# Designing a minibinder against ParE

The site on ParE, a plasmid stabilization system protein from Flavobacteriaceae, poses a problem of mixed chemistry. Aliphatic and aromatic side chains lie among histidines, lysines and an arginine, so a binder has to cover greasy surface without stranding polar groups away from water or a partner.

Target sequence: MKYTVKFEEGTLDNFLDAIAYYEKISNNLSDRFKNEFWAKIDTIKERPLHYQIRYKGIRVPHTKIFPFGIHFIVDGTTIRVLKILHHKQYYK

Starting minibinder, 73 residues: GVLEEAKEILERLEWEDVFLFALWLIGEEFGLGVDKLGKMSKDELIDKVMDYFEEYPDDEDTERVIELIKEYR

Co-folded model of the target and the binder:
């Protein structure tokens, strides 16, 4: 089964803002963030139902080096990325 | 001990890796804005990381980050 990824309104903008912020610090940090994030998205797309539901149907895999959880739900064949949060924020 | 080993490793790492460990421990938001961490020197970041370990020695984040630091050994 092929899944498509859709970012909820505002979430893609927050991701792009984070990239711009890291780019001001270091192009290497920005590149590492982008690479790790999109690699995790690809892993999620392969087996989205593999990740345990945490709350309200929401699954929260984490990037490894960057401390962020990717909060998503599965809606048919669409993976909807709801939020990207620092790991300390997601029990709200 | 464990904290001395972690500090010695951090001192050998690039600024960016120490920044990420500090972000893990004391970051509050998704990489935004005027976060003071991005303006700190490597030595200042190491101090923040070690302060966290000393203040919260049994915390899950302390154990996790020390484990990640040791992967650079």
């Amino acid at each position: 089964m092929k899944y498509t990824v859709k970012f909820e309104e505002g979430t893609l903008d927050n991701f792009l803002d984070a990239i711009a912020y890291y780019e001001k610090i270091s192009n290497n940090l920005s590149d590492r963030f982008k690479n790790e994030f999109w690699a995790k998205i690809d892993t999620i797309k392969e087996r989205p139902l593999h990740y345990q539901i945490r709350y309200k149907g929401i699954r929260v895999p984490h990037t490894k080096i960057f401390p962020f959880g990717i909060h998503f739900i599965v809606d048919g064949t669409t993976i909807r990325v709801l939020k990207i949060l620092h790991h300390k924020q997601y029990y709200k | 001990g464990v904290l001395e080993e972690a500090k010695e490793i951090l001192e050998r790492l690039e600024w960016e890796d120490v920044f990420l460990f500090a972000l893990w421990l004391i970051g509050e938001e998704f990489g935004l804005g005027v976060d003071k961490l991005g303006k700190m020197s490597k030595d200042e970041l190491i101090d923040k990381v070690m302060d966290y370990f000393e203040e919260y020695p049994d915390d899950e984040d302390t154990e996790r980050v020390i484990e990640l630091i040791k992967e650079y050994r």

Every structure and binding outcome here is computed, not measured.

In the starting model, the binder's second helix makes most of the contacts. Each step alters the parent, meaning the best design so far. Target residues are always labelled as such, and all others belong to the binder.

1. Q: Helix 2 residue W24 rests on target I65, F66, P67 and H87. L25 and loop residue D35 make backbone hydrogen bonds to target K88 and Y21 respectively, while Y72 in helix 4 has no steady contact. Hypothetically, would W24->R, L25->F, D35->P and Y72->Q together make binding worse or better?

A: Neither, by prediction, so the parent stays. R24 keeps target P67 and H87 and hydrogen-bonds to the backbone of target K64, F25 and P35 only graze the target, and Q72 stays clear. A new salt bridge from E16 to target R32 may help offset the lost contacts.

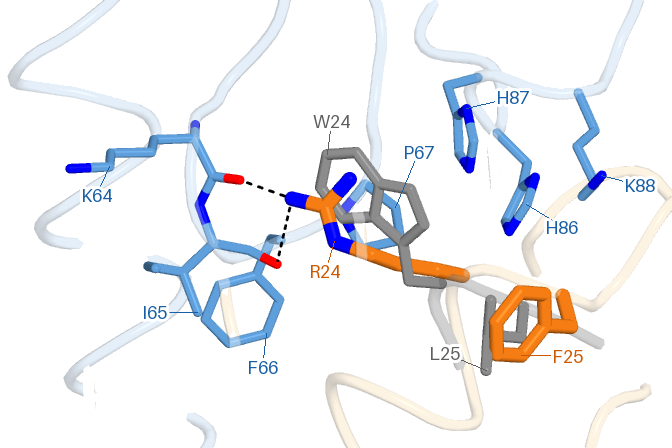
W24->R and L25->F near target K64, P67, H87 and K88, with old side chains gray, new ones orange and target residues blue. Each close-up shows one of several predicted models, with close polar atoms joined by dashes; only those that persist from model to model count as bonds in the text.

2. Q: L20, in helix 2, nestles against target L29, I65 and F66. What verdict would you give L20->E?

A: Unfavourable; predicted binding goes down. No reliable pose emerges, probably because a carboxylate is costly to bury among hydrophobic side chains.

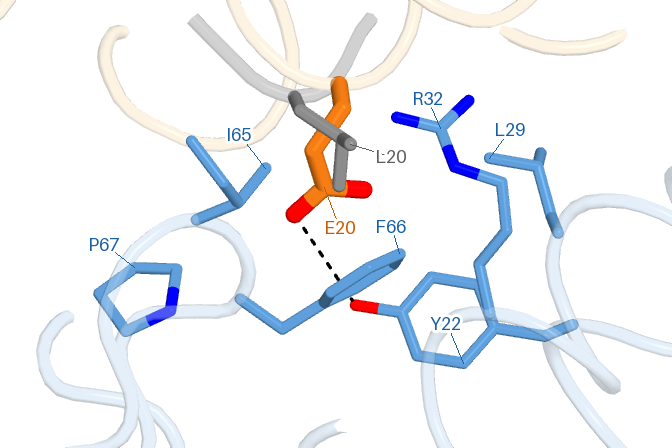
L20->E beside target L29, I65 and F66.

3. Q: W24 covers target I65, F66 and P67 and makes a backbone hydrogen bond to target H87. Would W24->E leave the design binding any differently from the parent?

A: Yes, more weakly in the prediction, and its placement becomes uncertain. Glutamate likely offers too little nonpolar surface for this patch.

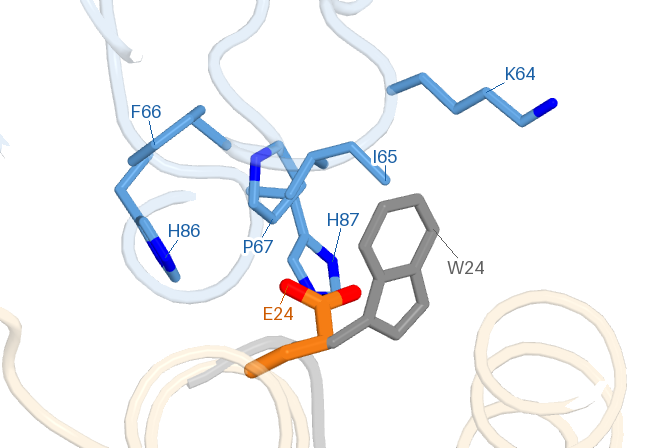
W24->E beside target I65, F66, P67 and H87.

4. Q: Loop residue E29 has no lasting contact with the target. Say whether E29->L raises predicted binding.

A: It doesn't; it lowers it. The model finds no dependable complex, and the contacts do not explain why.

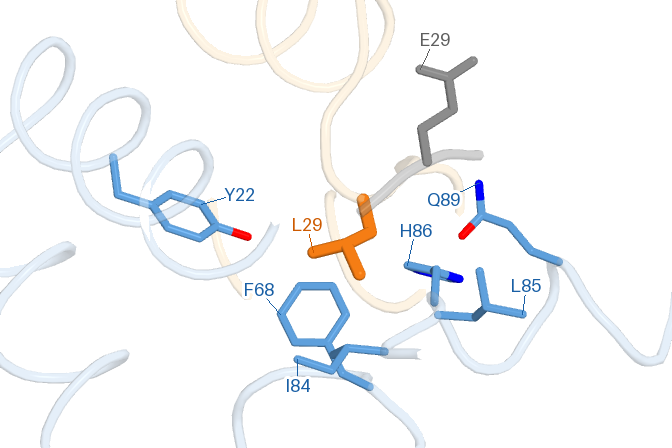
E29->L with target Y22, F68, H86 and Q89.

5. Q: L20 and W24 share target I65 and F66. In the loop, E29 is free of the target and G33 brushes target Y21. Are L20->W, W24->I, E29->Q and G33->L together expected to increase affinity?

A: No; a large decrease is expected, with no trustworthy pose. Reshaping two central side chains may spoil the fit, but no single substitution can be blamed from this step.

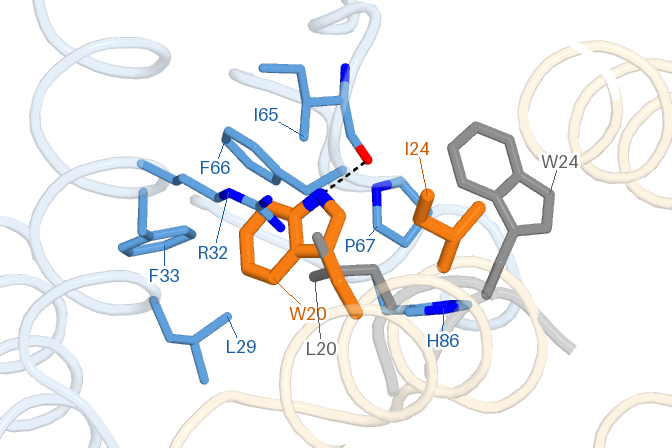
W24->I and L20->W near target L29, I65, F66 and P67.

6. Q: E16, in helix 2, hydrogen-bonds to target S26 and N28 and lies against target L29. Would E16->F make this binder worse or better?

A: Far worse, as modelled, and the binder cannot be placed with confidence. A phenyl ring cannot make glutamate's hydrogen bonds, which plausibly accounts for the loss.

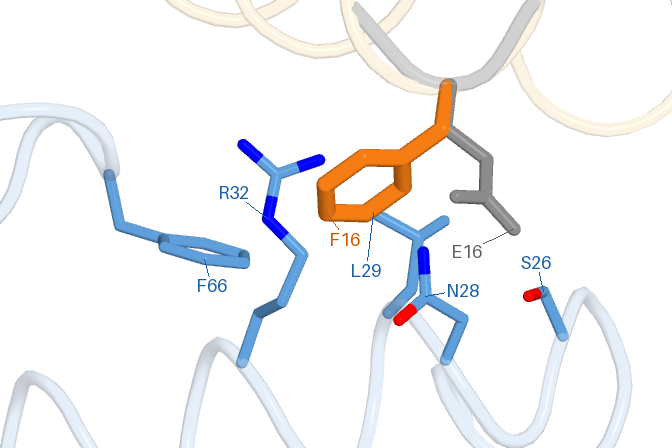
E16->F, superimposed on the parent's pose, near target S26, N28, L29 and R32.

7. Q: E16 bonds to target S26 and N28. In the loop, G27 skims target H86, G33 skims target Y21, and F30 has no steady partner. How would you judge E16->R, G27->S, F30->L and G33->R together?

A: Very unfavourable; computed binding falls sharply and the pose is unresolved. Reversing a charge near target R32 could contribute, as could replacing flexible glycines.

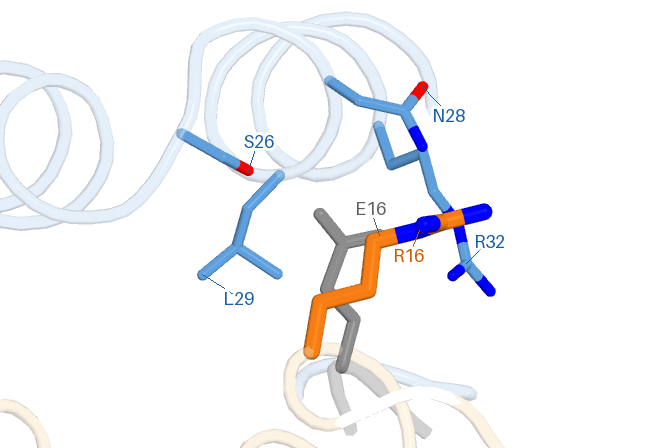
E16->R beside target S26, N28 and R32.

8. Q: Would E16->I, replacing the same partner of target S26 and N28, change how the design binds?

A: Yes, it is predicted to bind much more weakly, with no settled pose. Aromatic and aliphatic replacements both suffer, suggesting that the polar end of E16 matters.

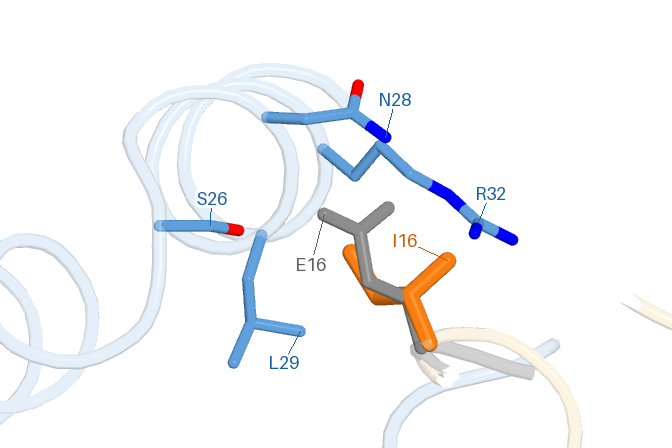
E16->I beside target S26, N28 and L29.

9. Q: F19, in helix 2, leans on target Y22 and L29. Say whether F19->K raises binding.

A: It doesn't; it greatly lowers predicted binding. No convincing complex forms, presumably because a flexible, charged chain replaces a ring on largely nonpolar surface.

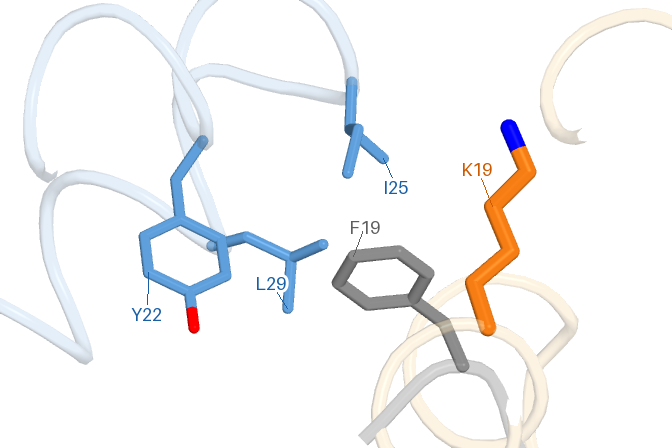
F19->K beside target Y22, I25 and L29.

10. Q: L25 ends helix 2 and makes a backbone hydrogen bond to target K88. Is L25->R expected to increase affinity?

A: No; a steep decrease is expected, and the pose is unreliable. Arginine might repel target K88 or disturb the binder's own packing.

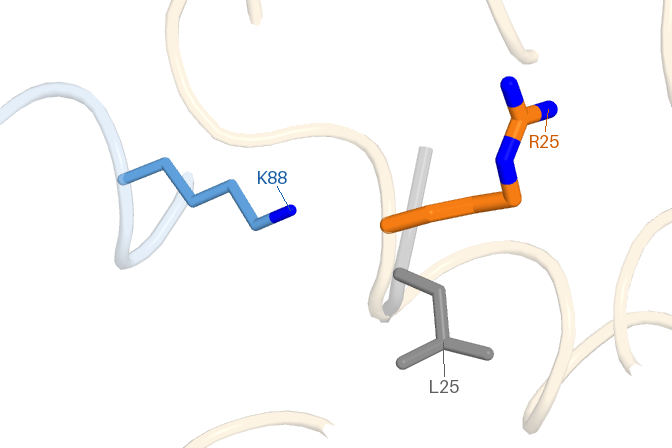
L25->R, superimposed on the parent's pose, near target K88.

11. Q: Hypothetically, would L25->Y, at that same backbone contact with target K88, make binding worse or better?

A: Worse in the model, though less so than with arginine. There is no firm pose to inspect. Since phenylalanine is tolerated within the combination in step 1, this position may prefer a fully nonpolar side chain.

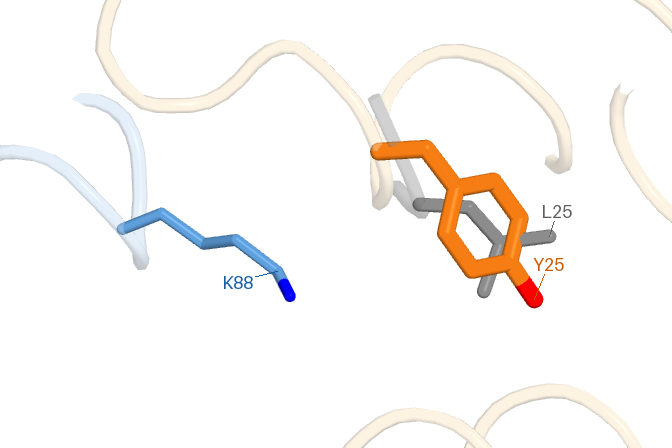
L25->Y beside target K88.

12. Q: L20 sits against target L29, I65 and F66. What is your verdict on L20->W alone?

A: Unfavourable; modelled binding drops and the docking is uncertain. Taken with step 2, this suggests that size matters here as well as hydrophobicity.

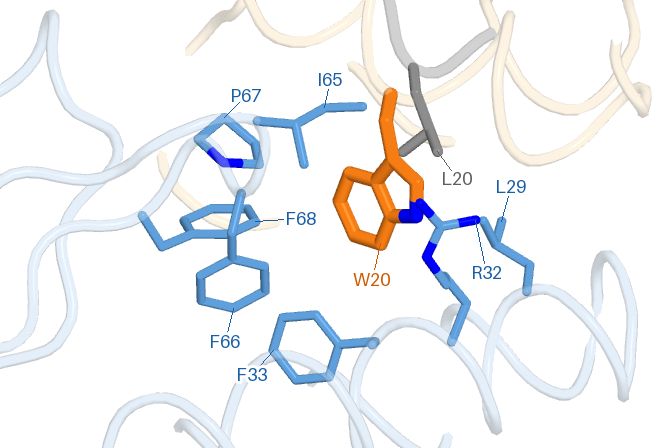
L20->W among target L29, F33, I65 and F66.

13. Q: W24 spans target I65, F66, P67 and H87. Would W24->Y bind any differently from the parent?

A: No, essentially no differently by prediction, and the parent is retained. Y24 keeps target P67 and H87 as the pose shifts. L23 trades target P67 and H86 for target Y22, F19 leaves target Y22, and L68 reaches target K64. The gains and losses appear to balance.

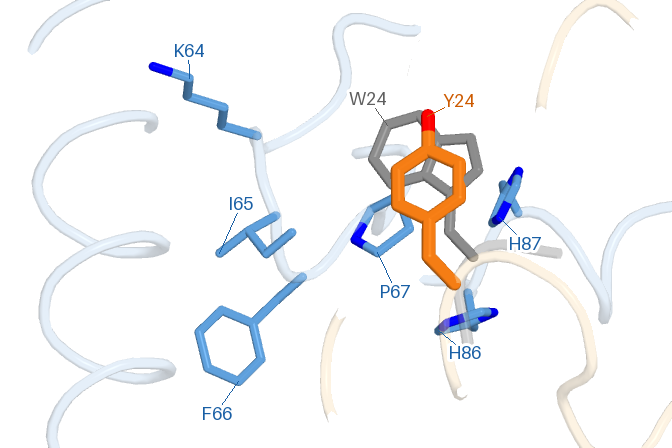
W24->Y beside target I65, F66, P67 and H87.

14. Q: I26, in the loop just after helix 2, makes no steady target contact. Say whether I26->Q raises predicted binding.

A: It does, by a large margin, and this becomes the parent. Q26 only grazes target K88, but F30 now settles against target Y21, Y22 and H86. Packing is lost between E16 and target N28, F19 and target Y22, and L23 and target P67. The benefit is probably indirect, with a polar residue letting the loop rearrange.

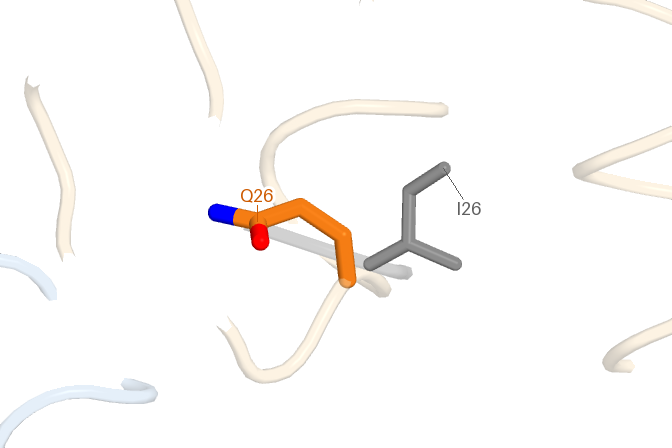
I26->Q, with no target residue near enough to draw.

15. Q: Loop residue L32 touches target A18 in the starting design but has no steady contact in this parent. What verdict would you give L32->K?

A: Favourable; predicted binding goes up, and K32 is carried forward. It has no steady target partner either, so the contacts leave the gain unexplained.

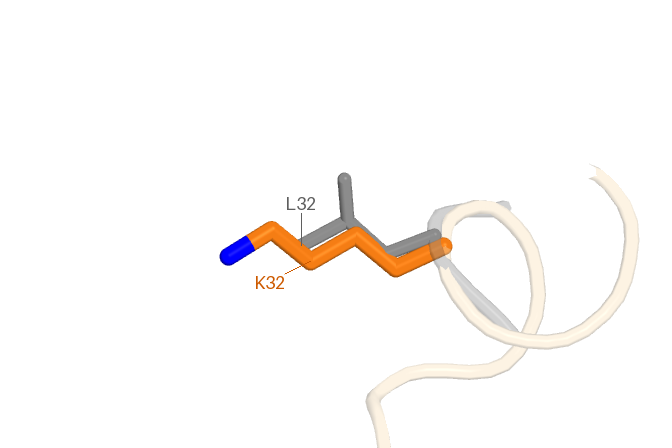
L32->K, with no target residue within drawing range.

16. Q: Loop residues L13 and G33 are off the target. L23 in helix 2 lightly touches target Y22 and H86, and R64 in helix 4 brushes target K64. Would L13->I, L23->N, G33->A and R64->Y together make binding worse or better?

A: Better, as computed, and all four are kept. N23 hydrogen-bonds to target Y22, rests on target P67 and makes a backbone hydrogen bond to target H86. Y64 lies against target H62 and bonds to the backbone of target K64, while I13 and A33 stay clear. Elsewhere, E16 gains a salt bridge to target R32, F19 meets target Y22 and W24 meets target F66, though F30 loses its packing on target Q89. N23 and Y64 are plausible contributors, but neither is tested alone.

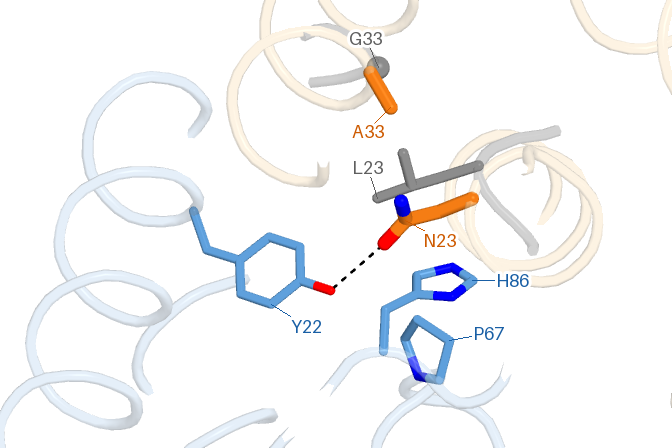
L23->N and G33->A with target Y22, P67 and H86.

17. Q: Loop residue V34 presses against target Y21, Y22 and I25. What is your verdict on V34->Y?

A: Favourable; modelled binding rises, and the substitution is kept. Y34 itself has no steady target contact. D35 gains a hydrogen bond to target Y21 while losing a salt bridge to target K24. E16 adds packing on target N28 and N23 on target Y22, and F30 leaves target A18 and Y22. The larger ring may help by resettling the loop.

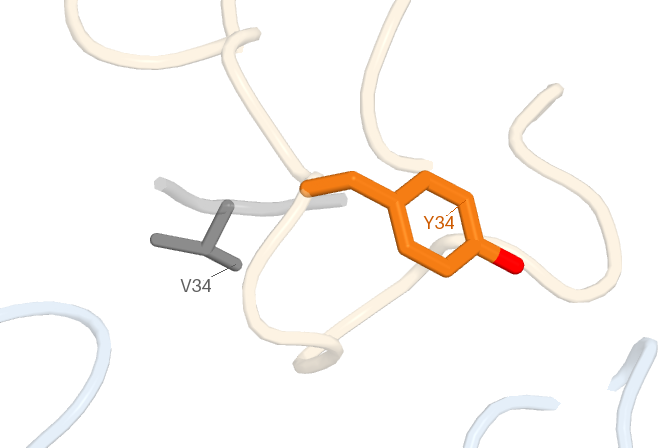
V34->Y, with the two binders superimposed and no target residue close enough to draw.

The best design comes from step 17 and carries L13->I, L23->N, I26->Q, L32->K, G33->A, V34->Y and R64->Y. It is predicted to bind far better than the start, with a confidently modelled interface.

Final sequence: GVLEEAKEILERIEWEDVFLFANWLQGEEFGKAYDKLGKMSKDELIDKVMDYFEEYPDDEDTEYVIELIKEYR

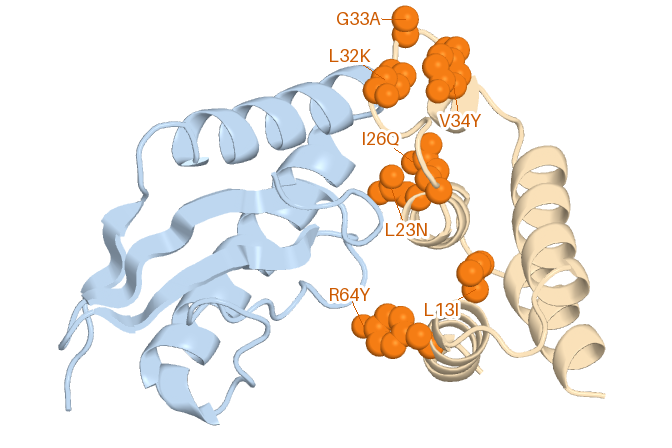
The whole final complex, with the target pale blue, the binder pale orange and side chains that differ from the start as orange spheres.

The predictions favour a helix with a hydrophobic centre. W15 and F19 lay rings on target I25, with F19 also reaching target Y21, Y22 and L29. A leucine-sized residue at 20 fits target L29, I65 and F66, and tryptophan or tyrosine at 24 covers target P67 and H87. Polar side chains complete this face: E16 bonds to target S26 and N28, both E16 and D17 pair with target R32, and N23 bonds to target Y22.

Around the helix, the favoured design has glutamine at 26 and a loop that brings F30 onto target Y21, F68, H86 and Q89. Y64 meets target H62, while the acidic D61 and E71 pair with target K88 and K64 respectively.

The predictions argue against hydrophobic replacements at 16 or 29, lysine at 19, glutamate at 20 or 24, tryptophan at 20, and arginine or tyrosine at 25. They also favour attention to loop positions with little or no target contact, where one substitution can move computed binding in either direction.